# Nanobody replacements against ribose 5-phosphate isomerase B

The target is bacterial ribose 5-phosphate isomerase B.

Target sequence: MQASADSTDIKKLRVAIASDHAGFEQKTRLVAFLREQGLDVIDCGPEDDNRVDYPDFATKVAYAVVGGLADRGILVCGTGIGMAIAANKIAGIRAANVITPQMAALARQHNDANVVSVSGRFIDPDVNEQIVTTFLSTDFEGGRHSLRVEKIDALD

Starting nanobody, numbered sequentially along the chain: QVQLVESGGGLVQPGGSLRLSCAASGFTFSDELITWVRQAPGKGPEWIAVIYNPEILVRTDSTKGRFTISRDNAKNTLYLQMTSLKPEDTALYYCAKSNKEVRNIGKFYRGPGTQVTVSS

Here is the predicted structure of the unmutated complex.
């Protein structure tokens, strides 16, 4: 089975999303936002804002991506940093913690990032919607970047 | 080298149950994520569940509450327990694992699948 990572029709993308308690409100908003646009969204939880351990949820998204359930992952915690760190421990994940749409575009274009991690506390929800939209709609450039991405994957 | 073999499919009435098995060999089963995928006639593949252990698993919404994924590392076997089957669950069901050595997203080792047919 092959996931279509380079499709420009984002309505065919499958997305896995999770948060911790600090990112729960923004994760819930992002889920609704993406589903309204017709995307297939797997909400990996949590189902409420009670305290949870963010690595557990980052791992669910990472496994959905490397396991073929999803083409892209989205993580939301307080800063976005911890969930990106946790996801990057899973072989095959290239998670980017970003704070602007431009960073999201470059993470795709240059690094073939398959997971984006954003801040639920420090970034406005409208900006996070722009970040996620940019991340999901931007293609990997290939070319000279391909060898470097291969070296990243070889570190696993 | 890598081999995945599915079994347990068949013809079942709506509302019925089936338990699918995926026997694995040629790799260290306990170290790997294995997924269940289904493909209905004339449709693309649909990934439905992945499991690492009983505490860390992911399922799609379409099968939530009806399908349970599990694994037995001692037997190198992955299971899919299906209940409350509907005609729209009719599909070829197969298990898949990622190809670590190639690191190519979208490339999976898969088995030949087992047919599940839900009809009156």
């Amino acid at each position: 089975m092959q996931a279509s990572a380079d499709s420009t029709d984002i309505k065919k993308l499958r997305v896995a999303i999770a948060s911790d308690h600090a990112g729960f409100e923004q994760k819930t908003r992002l889920v609704a936002f993406l589903r309204e646009q017709g995307l297939d969204v797997i909400d990996c939880g949590p189902e409420d804002d009670n305290r949870v351990d963010y690595p557990d949820f980052a791992t669910k998204v990472a496994y959905a991506v490397v396991g073929g359930l999803a083409d892209r992952g989205i993580l939301v915690c307080g800063t976005g940093i911890g969930m990106a760190i946790a996801a990057n421990k899973i072989a095959g994940i290239r998670a980017a913690n970003v704070i602007t749409p431009q960073m999201a575009a470059l993470a795709r274009q240059h690094n073939d990032a398959n997971v984006v991690s954003v801040s639920g506390r420090f970034i406005d929800p409208d900006v996070n919607e722009q970040i996620v939209t940019t991340f999901l709609s931007t293609d990997f450039e290939g070319g000279r970047h391909s060898l470097r991405v291969e070296k990243i994957d070889a570190l696993d | 080298q890598v081999q995945l073999v599915e079994s347990g499919g068949g013809l079942v009435q709506p509302g019925g149950s089936l338990r699918l098995s995926c026997a694995a060999s040629g790799f260290t089963f306990s170290d790997e994520l294995i997924t269940w995928v289904r493909q209905a006639p004339g449709k693309g593949p649909e990934w439905i569940a992945v499991i690492y252990n009983p505490e860390i698993l992911v399922r799609t919404d379409s099968t939530k509450g009806r399908f349970t994924i599990s694994r037995d590392n001692a037997k190198n076997t992955l299971y899919l327990q299906m209940t409350s089957l509907k005609p729209e669950d009719t599909a070829l069901y197969y298990c898949a694992k990622s190809n670590k050595e190639v690191r190519n997203i979208g490339k999976f080792y898969r088995g030949p699948g087992t047919q599940v047919t839900v009809s009156s």

All structures and effects here are computed, so each verdict comes from a modelled interface rather than an experiment.

## The binder's CDR3 and CDR2 loops

Round 1. The starting binder has no reliable placement on the target, so its contacts are unknown. What happens on changing its CDR3 arginine 103 to proline?

Prediction: The effect is negative. The placement stays uncertain, leaving no contacts to explain why, and the start remains the parent sequence, the best design so far.

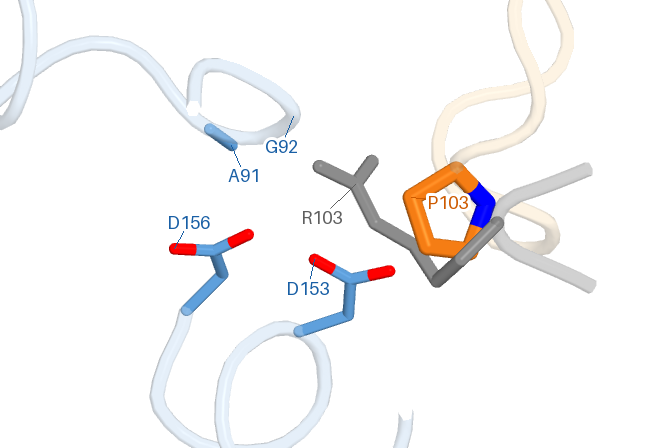
Arginine 103 to proline, with the old side chain gray, the new one orange, and target Ala91, Gly92, Asp153 and Asp156 blue. Here and below, any dashes link polar atoms that lie close in one sampled model; the description keeps to bonds found in a majority of the models.

Round 2. What about changing glycine 106 to aspartate, also in CDR3 and without defined contacts?

Prediction: The effect is neutral, and the parent sequence stays. Asp106 only grazes target Met1 and Gln2.

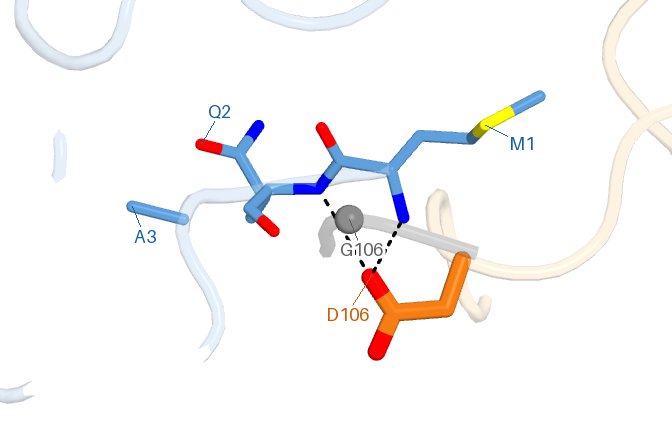
Glycine 106 to aspartate, with target Met1, Gln2 and Ala3.

Round 3. With contacts still undefined, what follows from changing valine 58 to leucine in CDR2 and serine 98 to aspartate in CDR3?

Prediction: The pair has a negative effect and is dropped. The binder remains unsettled, and neither replacement can be singled out.

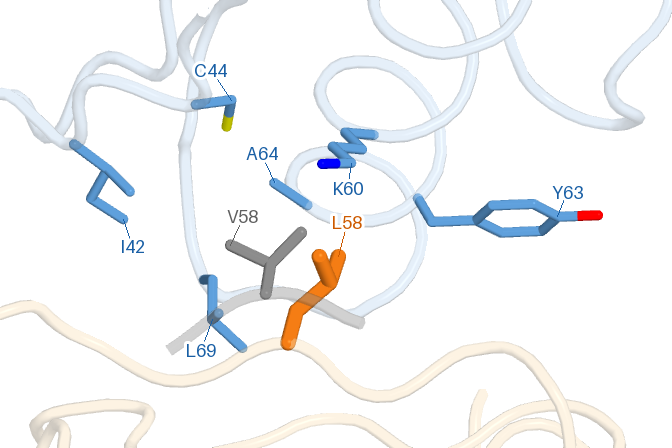
Valine 58 to leucine, with target Cys44, Lys60, Ala64 and Leu69.

Round 4. What if CDR3, still lacking clear partners, changes serine 98 to arginine and lysine 107 to valine?

Prediction: The effect is strongly positive, and both replacements enter the parent sequence. Arg98 brushes target Val66, Ala91 and Gly92, while Val107 has no consistent partner. Such sparse contacts suggest an influence on loop shape, but the credit cannot be divided.

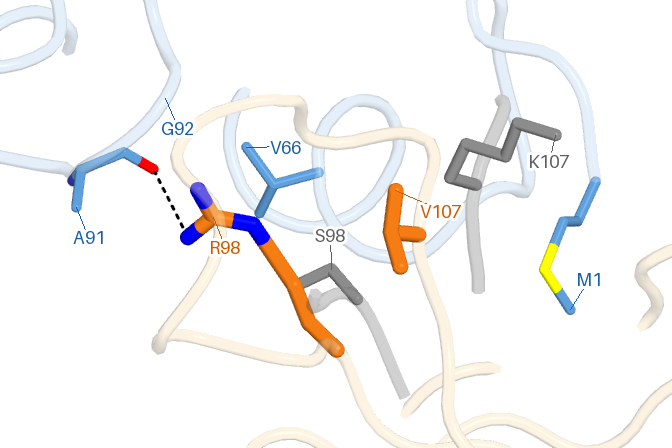
Serine 98 to arginine and lysine 107 to valine, with target Met1, Val66, Ala91 and Gly92.

## Around the target's Tyr63 and Asp153 helices

Round 5. In CDR1, Leu33 rests on target Tyr63, while the binder's Arg103 lies against target Asp153 and Ala154. What comes of changing leucine 33 to proline and arginine 103 to proline?

Prediction: Little changes, and neither is kept. Pro33 still meets Tyr63, whereas Pro103 only skims Asp153, hinting that the arginine's contacts are dispensable.

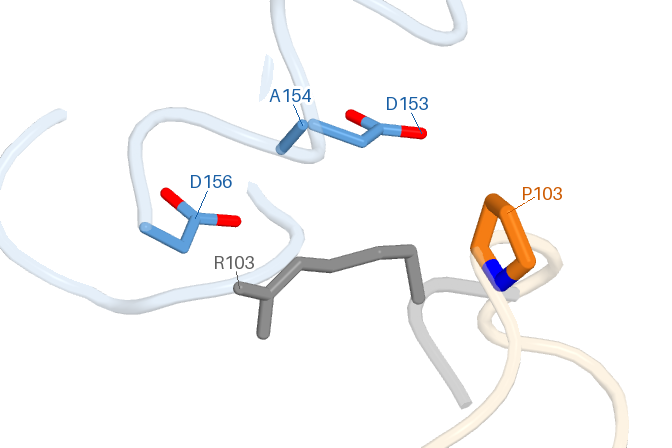
Arginine 103 to proline, with target Asp153, Ala154 and Asp156.

Round 6. CDR2's Leu57 grazes target Lys60, and Arg98 brushes target Val66, Ala91 and Gly92. How does changing leucine 57 to aspartate and arginine 98 to valine fare?

Prediction: A large negative effect rules out the pair. Asp57 makes only slight contact with Lys60 despite their opposite charges, and Val98 just reaches Val66. Losing arginine's length or charge may matter, though either replacement could be responsible.

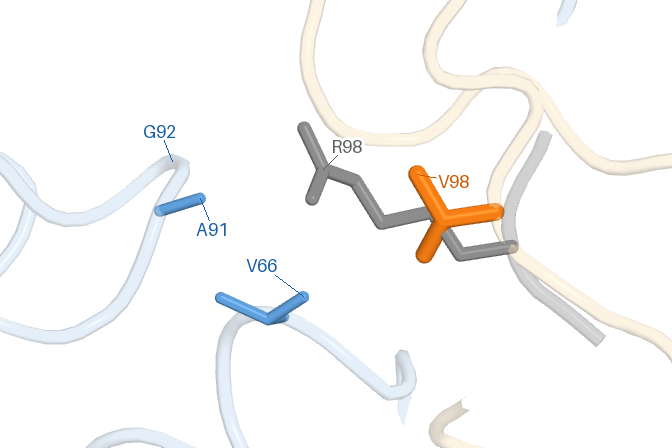
Arginine 98 to valine, with target Val66, Ala91 and Gly92.

Round 7. The binder's Val58 nestles among target Cys44, Lys60, Ala64 and Leu69, and its Arg103 meets target Asp153 and Ala154. What about valine 58 to leucine with arginine 103 to glutamine?

Prediction: The effect is strongly negative, so the parent sequence stands. Leu58 keeps Lys60 and Ala64 but loses Cys44 and Leu69, and Gln103 only skims target Glu150, Asp153 and Ala154. Leucine may fit poorly in a space suited to compact valine, although its effect is not isolated.

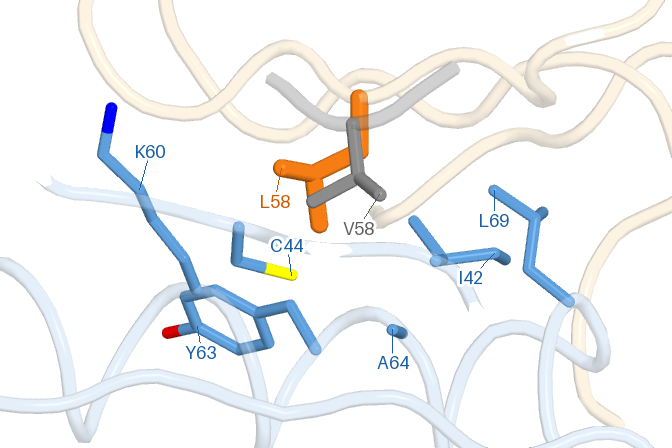
Valine 58 to leucine, with target Cys44, Lys60, Ala64 and Leu69.

## The target's Val66 to Leu69 stretch

Round 8. In CDR3, Phe108 lies against target Gly67. What does changing phenylalanine 108 to glutamate do?

Prediction: It has a strongly negative effect and is discarded. Glu108 finds no lasting contact, and the binder's Ile105 loses target Gly92, although Arg98 settles against target Val66. Glycine leaves the backbone exposed, which probably suits a flat ring better than a charged group that prefers water.

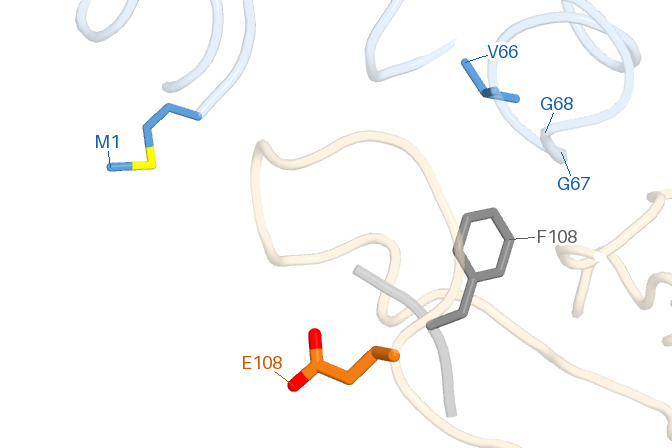
Phenylalanine 108 to glutamate, with target Val66, Gly67 and Gly68.

Round 9. CDR2's Arg59 lightly contacts target Ile42 and Leu69. What is the effect of arginine 59 to lysine?

Prediction: Strongly negative, so arginine stays. Lys59 keeps the same charge and light contacts, and the binder's Ile105 gains target Val65. The contacts do not explain this result.

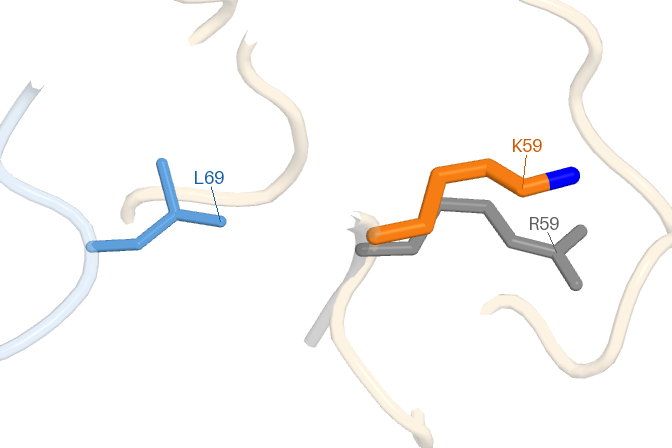
Arginine 59 to lysine, with target Leu69.

Round 10. The binder's Arg98 sits at the fringe of target Val66, Ala91 and Gly92. What follows from changing arginine 98 to tyrosine?

Prediction: The effect is negative and large, and the parent sequence is retained. Tyr98 presses on Val66, while the binder's Ile105 loses Gly92. A rigid, uncharged ring may be a poor substitute for flexible arginine here.

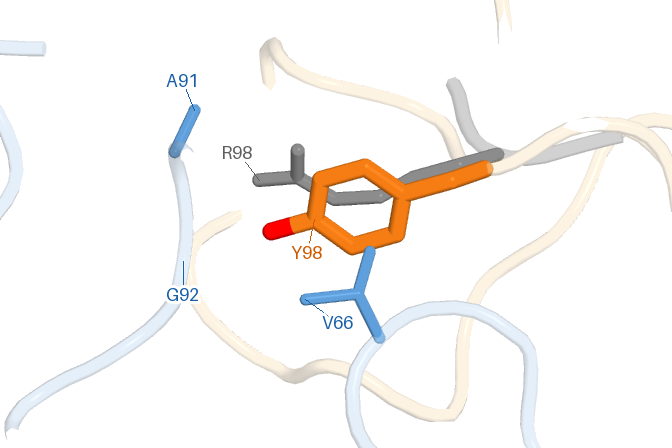
Arginine 98 to tyrosine, with target Val66, Ala91 and Gly92.

## The target's Gly92 loop and nearby helices

Round 11. With the binder's Arg103 against target Asp153 and Ala154, what happens on changing arginine 103 to histidine?

Prediction: There is no appreciable effect, and histidine is not adopted. His103 still contacts Asp153, suggesting that a full positive charge is unnecessary beside this acidic residue.

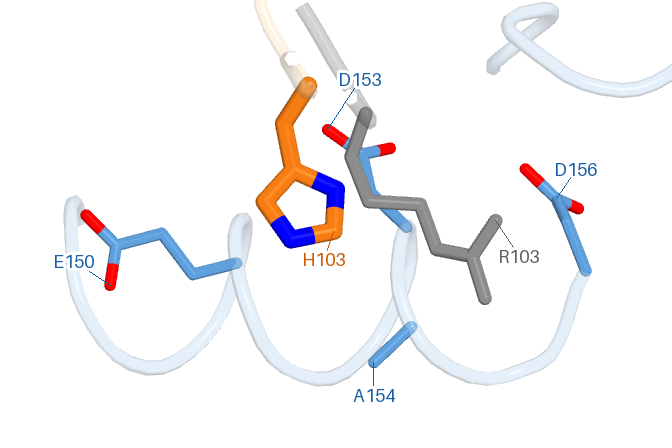
Arginine 103 to histidine, with target Glu150, Asp153 and Ala154.

Round 12. The binder's Leu33 meets target Tyr63, and its Ile105 covers target Val66 and Gly92. What about leucine 33 to valine together with isoleucine 105 to asparagine?

Prediction: Together they have a negative effect and are set aside. Val33 keeps Tyr63, and Asn105 trades packing for a hydrogen bond to the Gly92 backbone. The binder's Thr35 gains target Gly67, while Arg103 loses target Asp153. The hydrogen bond may not repay the lost nonpolar contact, but the pairing leaves the cause open.

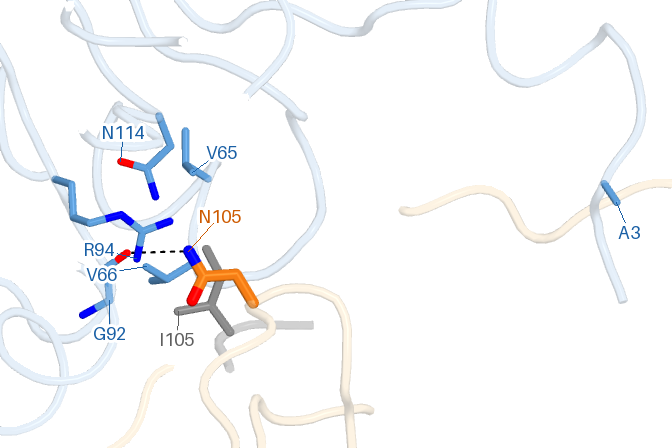
Isoleucine 105 to asparagine, with target Val65, Val66 and Gly92.

Round 13. In CDR2, Ile56 leans on target Thr59 and Tyr63. What does changing isoleucine 56 to leucine bring?

Prediction: The effect is positive, and Leu56 joins the parent sequence. It holds both contacts and adds target Lys60. Moving the branch point outward probably lets the same nonpolar bulk fit more closely along this helix.

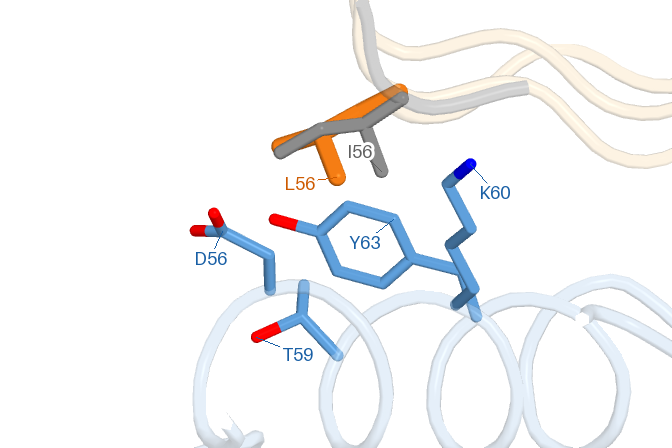
Isoleucine 56 to leucine, with target Asp56, Thr59, Lys60 and Tyr63.

Round 14. The binder's Arg98 skims target Val66, Ala91 and Gly92, and its Ile105 rests on Val66 and Gly92. How does arginine 98 to tyrosine fare alongside isoleucine 105 to valine?

Prediction: A strongly negative effect leaves the parent sequence unchanged. Tyr98 grazes the same three residues, and Val105 contacts target Val65 and Gly92. The binder's Leu33 and Phe108 gain Val66, but its Thr60 and Arg103 lose target Ile42 and Ala154, respectively. Given round 10, tyrosine alone could account for the decline.

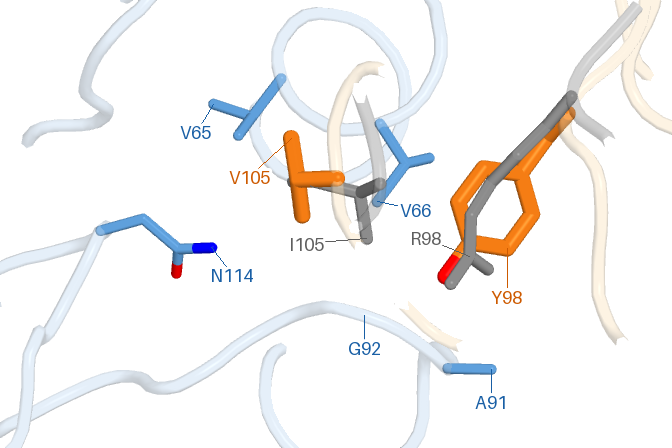
Isoleucine 105 to valine and arginine 98 to tyrosine, with target Val65, Val66, Ala91 and Gly92.

Round 15. In the current parent sequence, Arg103 still meets target Asp153 and Ala154. What does arginine 103 to proline do by itself here?

Prediction: The effect is neutral, and arginine stays. Pro103 only brushes Asp153, while the binder's Arg98 gains a hydrogen bond to the backbone of target Ala91. The contrast with round 1 suggests that proline's effect depends on the surrounding sequence.

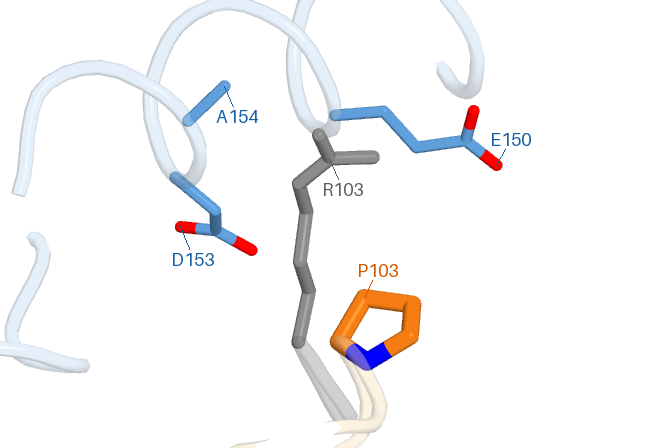
Arginine 103 to proline, with target Glu150, Asp153 and Ala154.

Round 16. Starting from those same Arg103 contacts, what about arginine 103 to serine?

Prediction: Essentially nothing changes, and serine is not carried forward. Ser103 touches target Asp153, and the binder's Ile105 gains target Val65. Position 103 apparently does not need a long side chain.

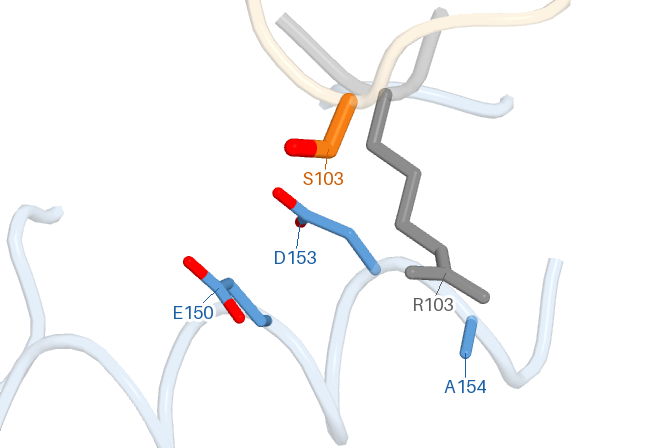
Arginine 103 to serine, with target Glu150, Asp153 and Ala154.

Round 17. The binder's Arg98 still lightly contacts target Val66, Ala91 and Gly92. With Leu56 in the parent sequence, what does arginine 98 to tyrosine do alone?

Prediction: Its effect is again strongly negative, and it is dropped. Tyr98 and the binder's Leu33 both settle on Val66. Ile105 keeps Gly92 this time, so losing that contact cannot be the general explanation. Arginine's charge or flexibility is a likelier factor.

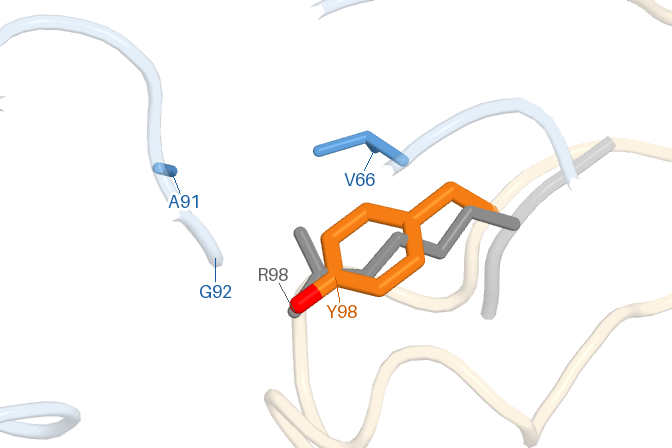
Arginine 98 to tyrosine, with target Val66, Ala91 and Gly92.

Round 18. CDR1's Leu33 rests on target Tyr63. What comes of changing leucine 33 to alanine?

Prediction: A positive effect brings Ala33 into the parent sequence. It keeps Tyr63, while the binder's Arg103 loses target Ala154. A lone methyl group may leave the ring more room, although the contacts do not establish this.

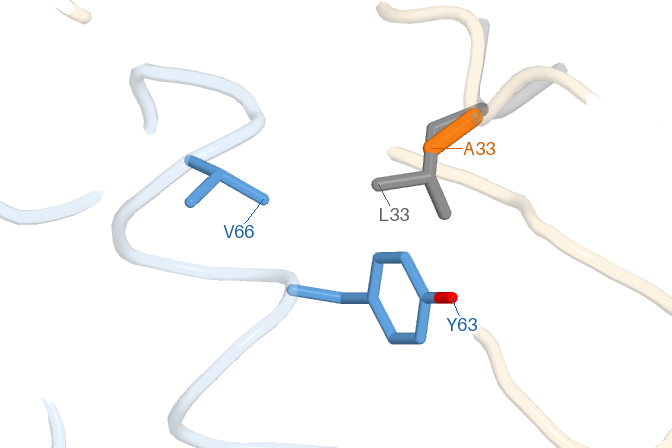
Leucine 33 to alanine, with target Tyr63 and Val66.

## The whole interface

The best design carries Ala33, Leu56, Arg98 and Val107. Their combined predicted effect is strongly positive relative to the start, and the interface is modelled with confidence.

Final sequence: QVQLVESGGGLVQPGGSLRLSCAASGFTFSDEAITWVRQAPGKGPEWIAVIYNPELLVRTDSTKGRFTISRDNAKNTLYLQMTSLKPEDTALYYCAKRNKEVRNIGVFYRGPGTQVTVSS

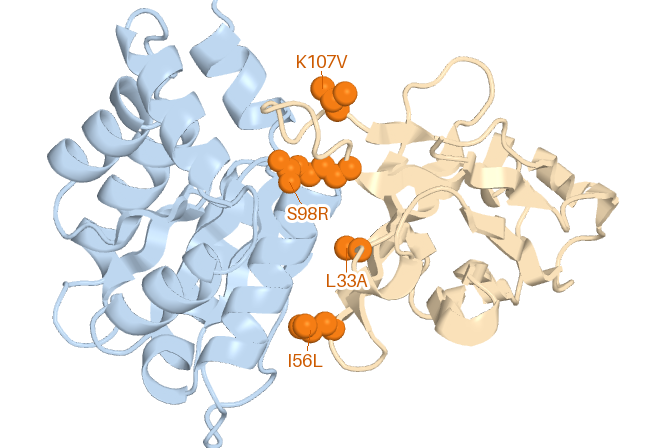
The final complex, with the target pale blue, the binder pale orange and side chains that differ from the start as orange spheres.

The predictions favor close, largely nonpolar packing along the target's Thr59 to Leu69 stretch. On the binder, that means a small alanine at 33 and leucine at 56, which join Tyr52 around target Tyr63, and probably a compact valine at 58. The binder's Trp47, Val50 and Thr60 surround target Leu69, its Thr35 hydrogen-bonds to the backbone of target Gly67, and its Asp61 forms a salt bridge with target Arg35, although these positions go untested.

In CDR3, the predictions favor an aromatic ring at 108 over target Gly67 and Gly68, arginine at 98 (introduced with Val107), and probably nonpolar isoleucine at 105 against target Val65, Val66 and Gly92. Position 103 tolerates several side chains once the binder has a settled placement. The predictions most clearly disfavor tyrosine at 98, glutamate at 108 and, in CDR2, lysine at 59. Leucine at 58 and asparagine at 105 are also suspect, though only on the evidence of paired replacements.